# A nanobody against a chemoreceptor zinc-binding domain-containing protein

The target was a chemoreceptor zinc-binding domain-containing protein from Betaproteobacteria.

Target sequence: MMTFDDAMAAHLVWKLRLKRMIDSGTSEGLDVAAVCKDDLCDFGKWIYGAGATHKDSAIYDEVVRKHAEFHACAAEVVKRVEQGNQAGARAGLEGPFETASRQLISAVFALRNEVEKSALQ

Starting nanobody, numbered sequentially: ELQLVESGGGLVQAGGSLTVSCAASGRTLSGDFLGWSRQAPGKERELVAGIDSEGDELYADTVKGRFTISRDNAKNTLYLQMNSLKPEDTAMYYCAAVDPLTQGKFKSYWGQGTQVTVSG

In silico complex, binder last:
Amino acid sequence: MMTFDDAMAAHLVWKLRLKRMIDSGTSEGLDVAAVCKDDLCDFGKWIYGAGATHKDSAIYDEVVRKHAEFHACAAEVVKRVEQGNQAGARAGLEGPFETASRQLISAVFALRNEVEKSALQ
Amino acid sequence: ELQLVESGGGLVQAGGSLTVSCAASGRTLSGDFLGWSRQAPGKERELVAGIDSEGDELYADTVKGRFTISRDNAKNTLYLQMNSLKPEDTAMYYCAAVDPLTQGKFKSYWGQGTQVTVSG
Repeated sequence: MMTFDDAMAAHLVWKLRLKRMIDSGTSEGLDVAAVCKDDLCDFGKWIYGAGATHKDSAIYDEVVRKHAEFHACAAEVVKRVEQGNQAGARAGLEGPFETASRQLISAVFALRNEVEKSALQ
Repeated sequence: ELQLVESGGGLVQAGGSLTVSCAASGRTLSGDFLGWSRQAPGKERELVAGIDSEGDELYADTVKGRFTISRDNAKNTLYLQMNSLKPEDTAMYYCAAVDPLTQGKFKSYWGQGTQVTVSG
């Protein structure tokens, strides 16, 4: 089951990894193509599998979009590190990535609340 | 299975300090990414601070310079030292441990939270 806790965990892990890559100037251990693909992580597998039972929800659609944006922003930071563009990578982490991460977390929280309200009714 | 229990929350006056703790049981935390999040009433939960297995730290802009995250692997415990507290720091504080299994795949564990209330 995909939860708000998983979105927070993804934010924590990726932010720490990206910060370490920027500070070191190397993308060692990460593959930009894999980072881009939102269907390869456990959250993405849930979205396109069991989570699709919620596909009539506008909030589910927002989770799908924000999850893809989160991965795209992360991959852009990694790409900029590989290009030696440390300043651009840091700007990407602190701006677009941070925004995408907060929006994903917000969307997942909203979906969780919608599901919980339906269960109570 | 890994379990996390937060403690140390309470009421504190603005400008004061407080340390919250997160005790882990079930296994050691040596390889986990650790963090604190918080949720104020009517607001979205936000990441406050994180620390990786090698000791690299990060902080939300709203707490930089005031909060310090630390881990004590010998005591299997995560800490958040909070200084210069403000009323807007009032929230339920949750600790997290994330086992980074593989790229794009991980397992997270969360505590039930400890309340921090800043008056003044």

All structures and binding outcomes were computed, not measured in the laboratory.

## Trial 1: Positions 50, 52 and 105

The binder received tyrosine in place of Gly50, glutamate in place of Asp52 and asparagine in place of Lys105. Gly50 had grazed target Leu12 and Leu16, Asp52 had touched target Leu16 and formed a salt bridge with Arg20, and Lys105 had rested against target Asp42.

Carrying these substitutions, the binder was predicted to attach far less firmly, and the starting sequence remained the working design. The variant could not be placed reliably. Tyrosine may have crowded the target's leucines, but its effect was not isolated.

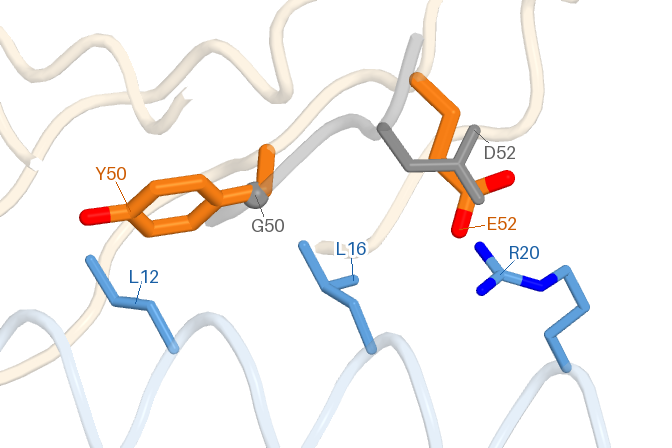
Glutamate in place of Asp52 and tyrosine in place of Gly50 (old side chains gray, new orange), with target Leu12, Leu16 and Arg20 (blue). Throughout, dashed lines are the polar contacts of just the one model drawn; the discussion ignores those that don't recur across predictions.

## Trial 2: Position 98

Phenylalanine was put in place of the binder's Val98, which had packed against target Ala9 and Val13.

This substitution was predicted to reduce affinity greatly and was dropped. No dependable binding geometry emerged, but the ring was probably too large for a space that accommodated valine.

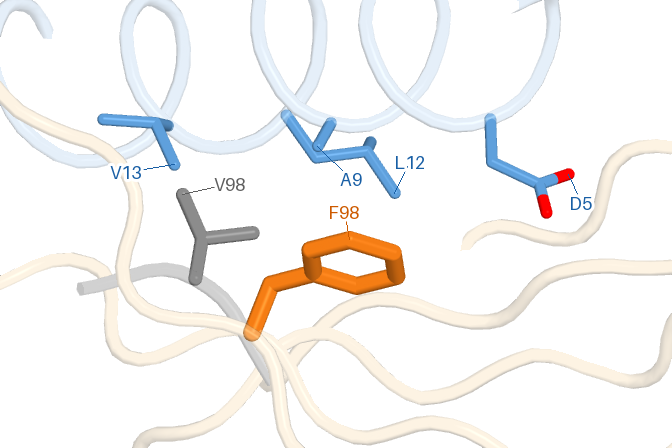
Phenylalanine in place of Val98, near target Ala9, Leu12 and Val13.

## Trial 3: Positions 50, 98 and 104

The binder took methionine in place of Gly50, leucine in place of Val98 and arginine in place of Gly104. On the target, the original residues had respectively grazed Leu12 and Leu16, packed against Ala9 and Val13, and brushed Cys41 and Asp42.

Introducing the set sharply decreased predicted affinity, and it was discarded. The new contacts were uncertain. Every side chain had grown, so crowding was plausible, though no single position could be blamed.

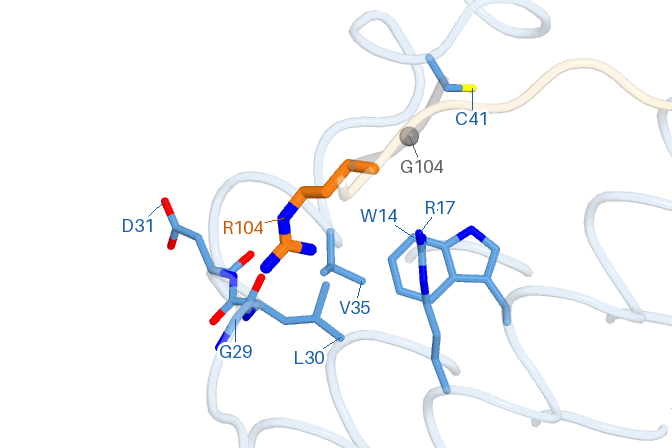
Arginine in place of Gly104, overlaid on the working design's pose near target Trp14, Val35 and Cys41.

## Trial 4: Positions 54, 103 and 108

This variant had tyrosine in place of Glu54, aspartate in place of Gln103 and tyrosine in place of Ser108. Glu54 had formed a salt bridge with target Arg20, Gln103 had lacked a steady partner, and Ser108 had hydrogen-bonded to target Asp6.

With these installed, the nanobody was expected to be an inferior binder, and the working design stood. Its position on the target was unresolved, so contacts could not explain the loss.

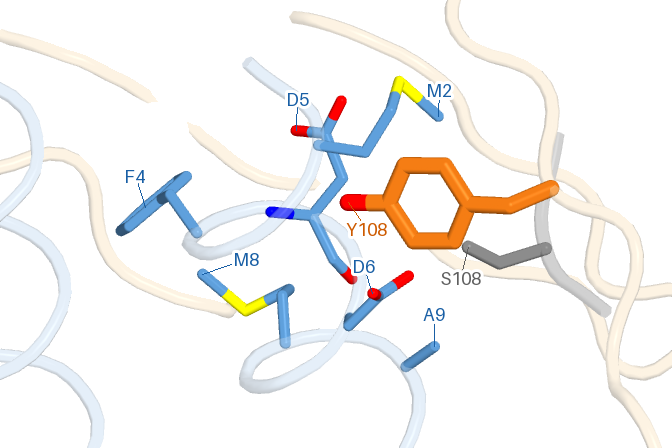
Tyrosine in place of Ser108, near target Met2, Asp6 and Ala9.

## Trial 5: Position 35

Proline was put in place of the binder's Gly35, which had made only glancing contact with target Leu12.

Once this substitution was made, the binder was predicted to grip far more loosely, and glycine was retained. No trustworthy arrangement was found. Proline restricts the backbone and lacks an amide hydrogen, so it may have distorted the nanobody's own strand.

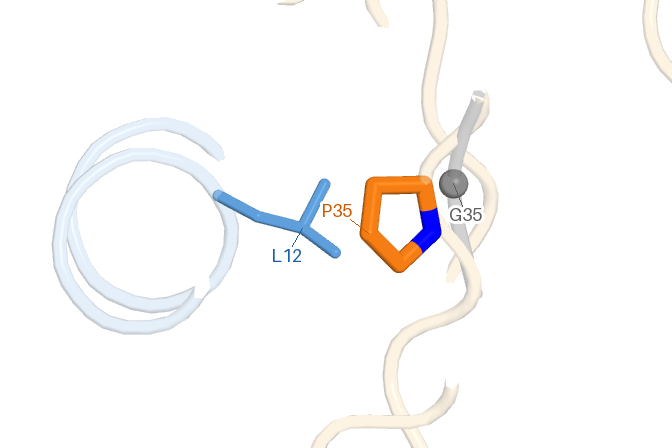
Proline in place of Gly35, overlaid on the working design's pose beside target Leu12.

## Trial 6: Positions 33, 34 and 108

The binder received proline in place of Phe33, phenylalanine in place of Leu34 and aspartate in place of Ser108. Phe33 had covered target Val13, Leu16 and Arg17, Leu34 had brushed target Leu12, and Ser108 had hydrogen-bonded to target Asp6.

In the prediction, this variant performed worse than the working design and was set aside. Its contacts could not be established. Loss of the ring at position 33 and repulsion between the new aspartate and target Asp6 were both possible causes.

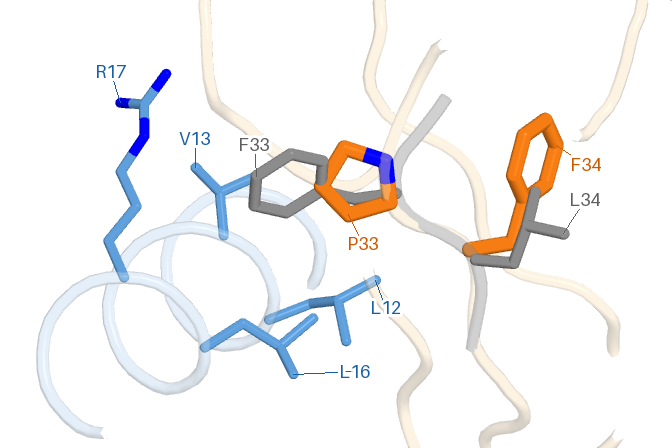
Proline in place of Phe33 and phenylalanine in place of Leu34, overlaid on the working design's pose near target Leu12, Val13, Leu16 and Arg17.

## Trial 7: Position 52

Valine was put in place of the binder's Asp52, which had touched target Leu16 and paired with the charge of target Arg20.

Carrying valine, the binder was expected to attach less firmly, so aspartate stayed. The modelled complex was uncertain, but valine cannot form a salt bridge, which suggested that negative charge was useful here.

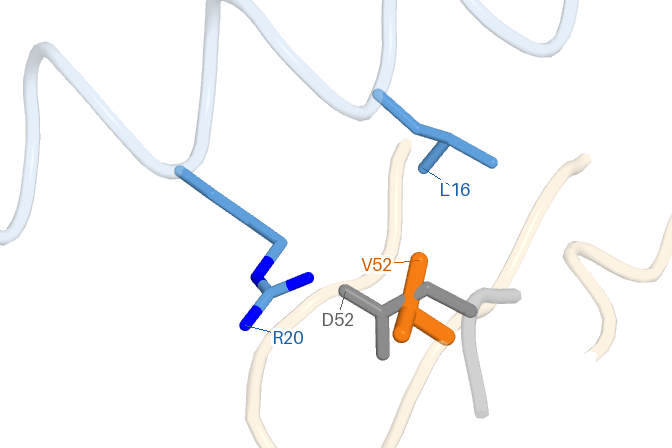
Valine in place of Asp52, near target Leu16 and Arg20.

## Trial 8: Position 104

The binder took phenylalanine in place of Gly104, which had scarcely reached target Cys41 and Asp42.

The substitution was predicted to enhance affinity and entered the working design. The ring lay against target Trp14, Ala34, Val35 and Cys41. Elsewhere, binder Gln103 gained a backbone hydrogen bond to target Arg17, while binder Glu54 lost its salt bridge with target Arg20. Burying a hydrophobic patch that glycine could not cover probably outweighed that loss.

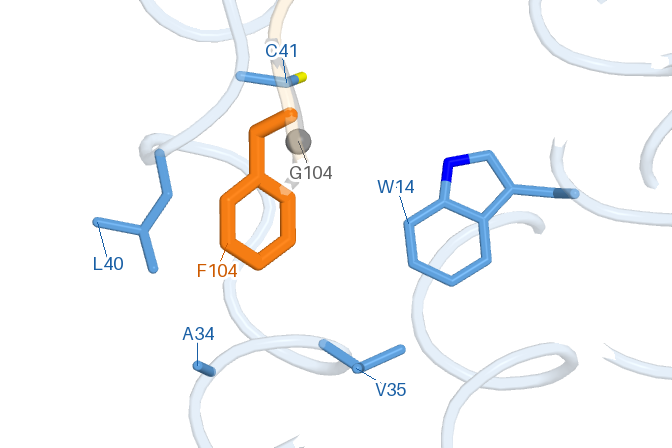
Phenylalanine in place of Gly104, with target Trp14, Ala34, Val35, Leu40 and Cys41.

## Trial 9: Positions 33, 54 and 105

This variant had tyrosine in place of Phe33, tyrosine in place of Glu54 and arginine in place of Lys105. Phe33 had covered target Val13, Leu16 and Arg17, Glu54 had by now only grazed target Arg20, and Lys105 had touched target Asp42.

Introducing the three increased predicted affinity, and all were carried forward. Tyr33 kept the ring's contacts and added a hydrogen bond to target Arg17, Tyr54 leaned against target Arg20, and Arg105 formed a salt bridge with target Asp42. Each plausibly helped by engaging an existing neighbour more fully, although their contributions could not be separated.

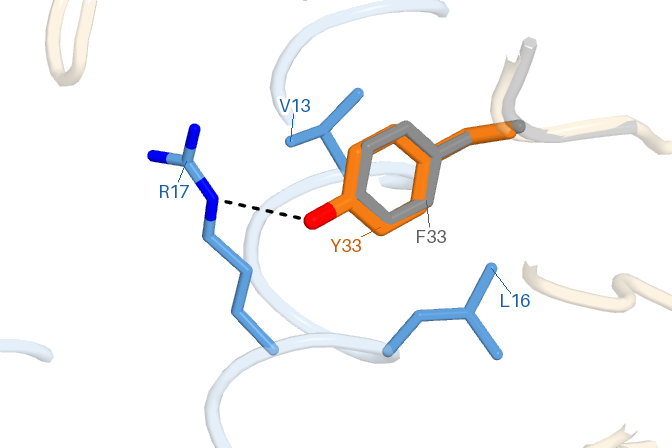
Tyrosine in place of Phe33, with target Val13, Leu16 and Arg17.

## Trial 10: Positions 57, 100 and 108

The binder received threonine in place of Glu57, leucine in place of Pro100 and tyrosine in place of Ser108. Glu57 had made a backbone hydrogen bond to target Lys19. Pro100 had brushed target Arg17, and Ser108 had by now only skimmed target Asp5, Asp6 and Ala9.

With these installed, the nanobody was predicted to be a superior binder and became the working design. Leu100 packed against target Arg17, and Tyr108 spread across target Met2, Asp6, Ala9 and Ala10. In the binder's framework, Glu44 exchanged target Ser106 for Phe109, while Arg45 and Leu47 gained contacts with target Asp5 and Met8, respectively.

Broader packing apparently offset hydrogen bonds lost at binder positions 33, 44 and 57. Tyr54 and Tyr108 had both been rejected in trial 4, in different company, so a group's outcome was a poor guide to its members.

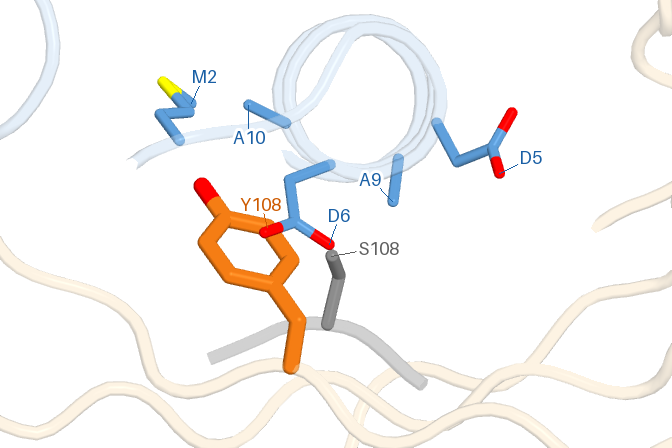
Tyrosine in place of Ser108, with target Met2, Asp6, Ala9 and Ala10.

## Trial 11: Position 58

Tyrosine was put in place of the binder's Leu58, which had rested on target Leu12, Lys15 and Leu16.

Once it was introduced, the binder was expected to grip about as tightly as before, and leucine was kept. Tyrosine met the same residues, suggesting that the ring merely replaced the packing leucine had supplied.

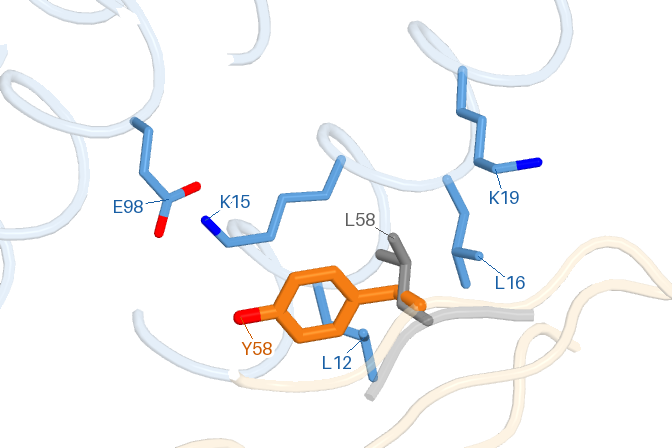
Tyrosine in place of Leu58, with target Leu12, Lys15 and Leu16.

## Trial 12: Position 52

The binder took arginine in place of Asp52, which at this stage had only light contact with target Leu16 and Arg20.

The variant was computed to perform worse than the working design and was dropped. Arg52 lay against target Arg20, bringing two positive charges together. Repulsion was the likely cost, consistent with the earlier preference for aspartate over valine.

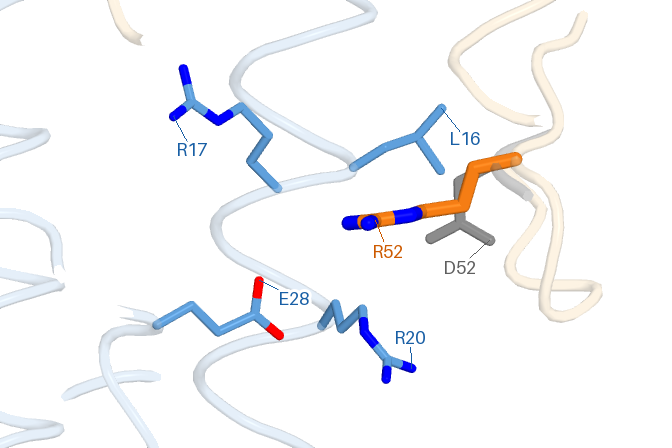
Arginine in place of Asp52, near target Leu16, Arg17 and Arg20.

## Trial 13: Position 57

Glutamine was put in place of the binder's Thr57, which had grazed target Leu16 and Lys19.

Carrying glutamine, the binder was predicted to attach with about equal firmness, and threonine remained. The contacts stayed marginal, so neither side chain seemed to contribute much.

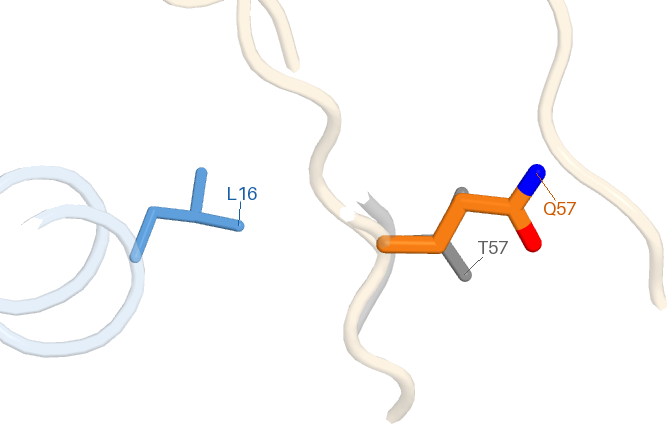
Glutamine in place of Thr57, near target Leu16.

## Trial 14: Positions 57, 58 and 104

This variant had valine in place of Thr57, tyrosine in place of Leu58 and tryptophan in place of Phe104. Thr57 had brushed target Leu16 and Lys19, and Leu58 had rested on target Leu12, Lys15 and Leu16. Phe104 had sat against target Trp14, Ala34, Val35 and Leu40.

The combination was predicted to reduce affinity greatly and was rejected. Val57 remained peripheral and Trp104 kept the same partners, but Tyr58 retained only target Lys15, and binder Phe106 lost its backbone hydrogen bond to target Asp42. Since Tyr58 alone had been tolerated, the bulkier tryptophan may have shifted the binder, though valine or a joint effect could not be excluded.

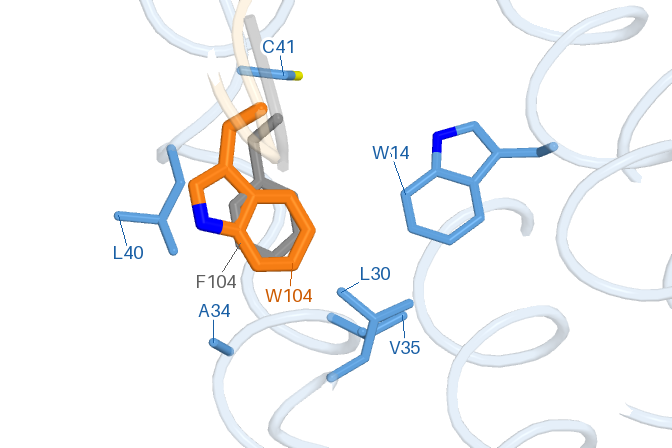
Tryptophan in place of Phe104, with target Trp14, Ala34, Val35 and Leu40.

## Trial 15: Positions 100, 106 and 108

The binder received isoleucine in place of Leu100, leucine in place of Phe106 and asparagine in place of Tyr108. Leu100 had touched target Arg17. Phe106 had covered target Ala10, Val13 and Trp14, with a backbone hydrogen bond to Asp42, and Tyr108 had spanned target Met2, Asp6, Ala9 and Ala10.

Introducing these substitutions decreased predicted affinity, and none was kept. Ile100 added contact with target Val13, but Leu106 lost target Trp14 and Asp42. Asn108 hydrogen-bonded to target Asp6 and packed only against Ala9, and framework contacts also shifted. Removing two aromatic rings probably cost more than the new contacts returned.

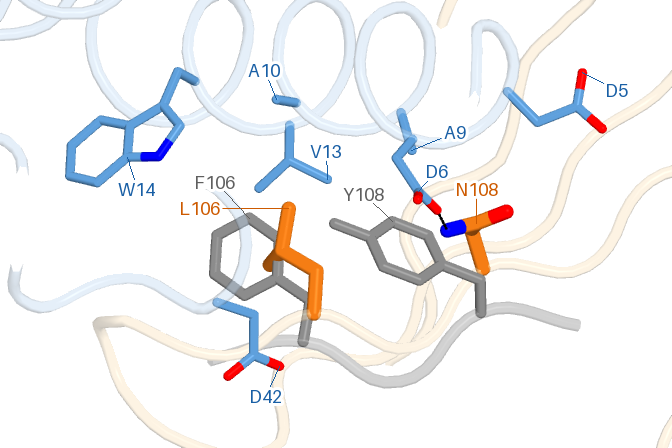
Leucine in place of Phe106 and asparagine in place of Tyr108, with target Asp6, Ala9, Ala10, Val13 and Trp14.

## What the target wanted

The best design came from trial 10. It had a confidently modelled interface and was predicted to bind far better than the starting nanobody.

Final sequence: ELQLVESGGGLVQAGGSLTVSCAASGRTLSGDYLGWSRQAPGKERELVAGIDSYGDTLYADTVKGRFTISRDNAKNTLYLQMNSLKPEDTAMYYCAAVDLLTQFRFKYYWGQGTQVTVSG

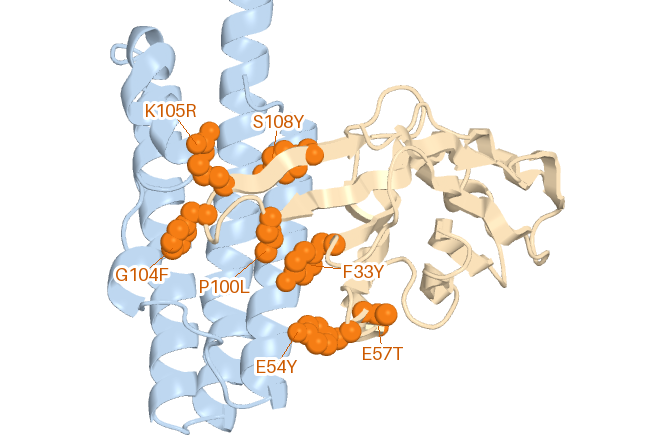
The final complex, with the target pale blue, the binder pale orange and side chains that differ from the start as orange spheres.

The predictions favored aromatic coverage of the target's helices: binder Phe104 on the patch around target Trp14 and Val35, Phe106 over target Ala10, Val13 and Trp14, and Tyr108 near target Ala9. They also favored tyrosines at binder positions 33 and 54 and leucine at 100 against the target's arginines, aspartate at 52 near target Arg20, and arginine at 105 opposite target Asp42. Of the adopted substitutions, only Phe104 was tested alone.

Binder Leu47, Leu58 and Val98 supplied further hydrophobic packing, with tyrosine tolerated as a lone substitution at 58. Binder Arg45 and Asp56 formed salt bridges with target Asp5 and Arg20, respectively, although neither was varied.

The predictions disfavored proline at binder position 35, phenylalanine at 98, and valine or arginine at 52. Less certainly, because the evidence came from combinations, they argued against enlarging Gly50, placing tryptophan at 104, or removing the rings at 33, 106 and 108.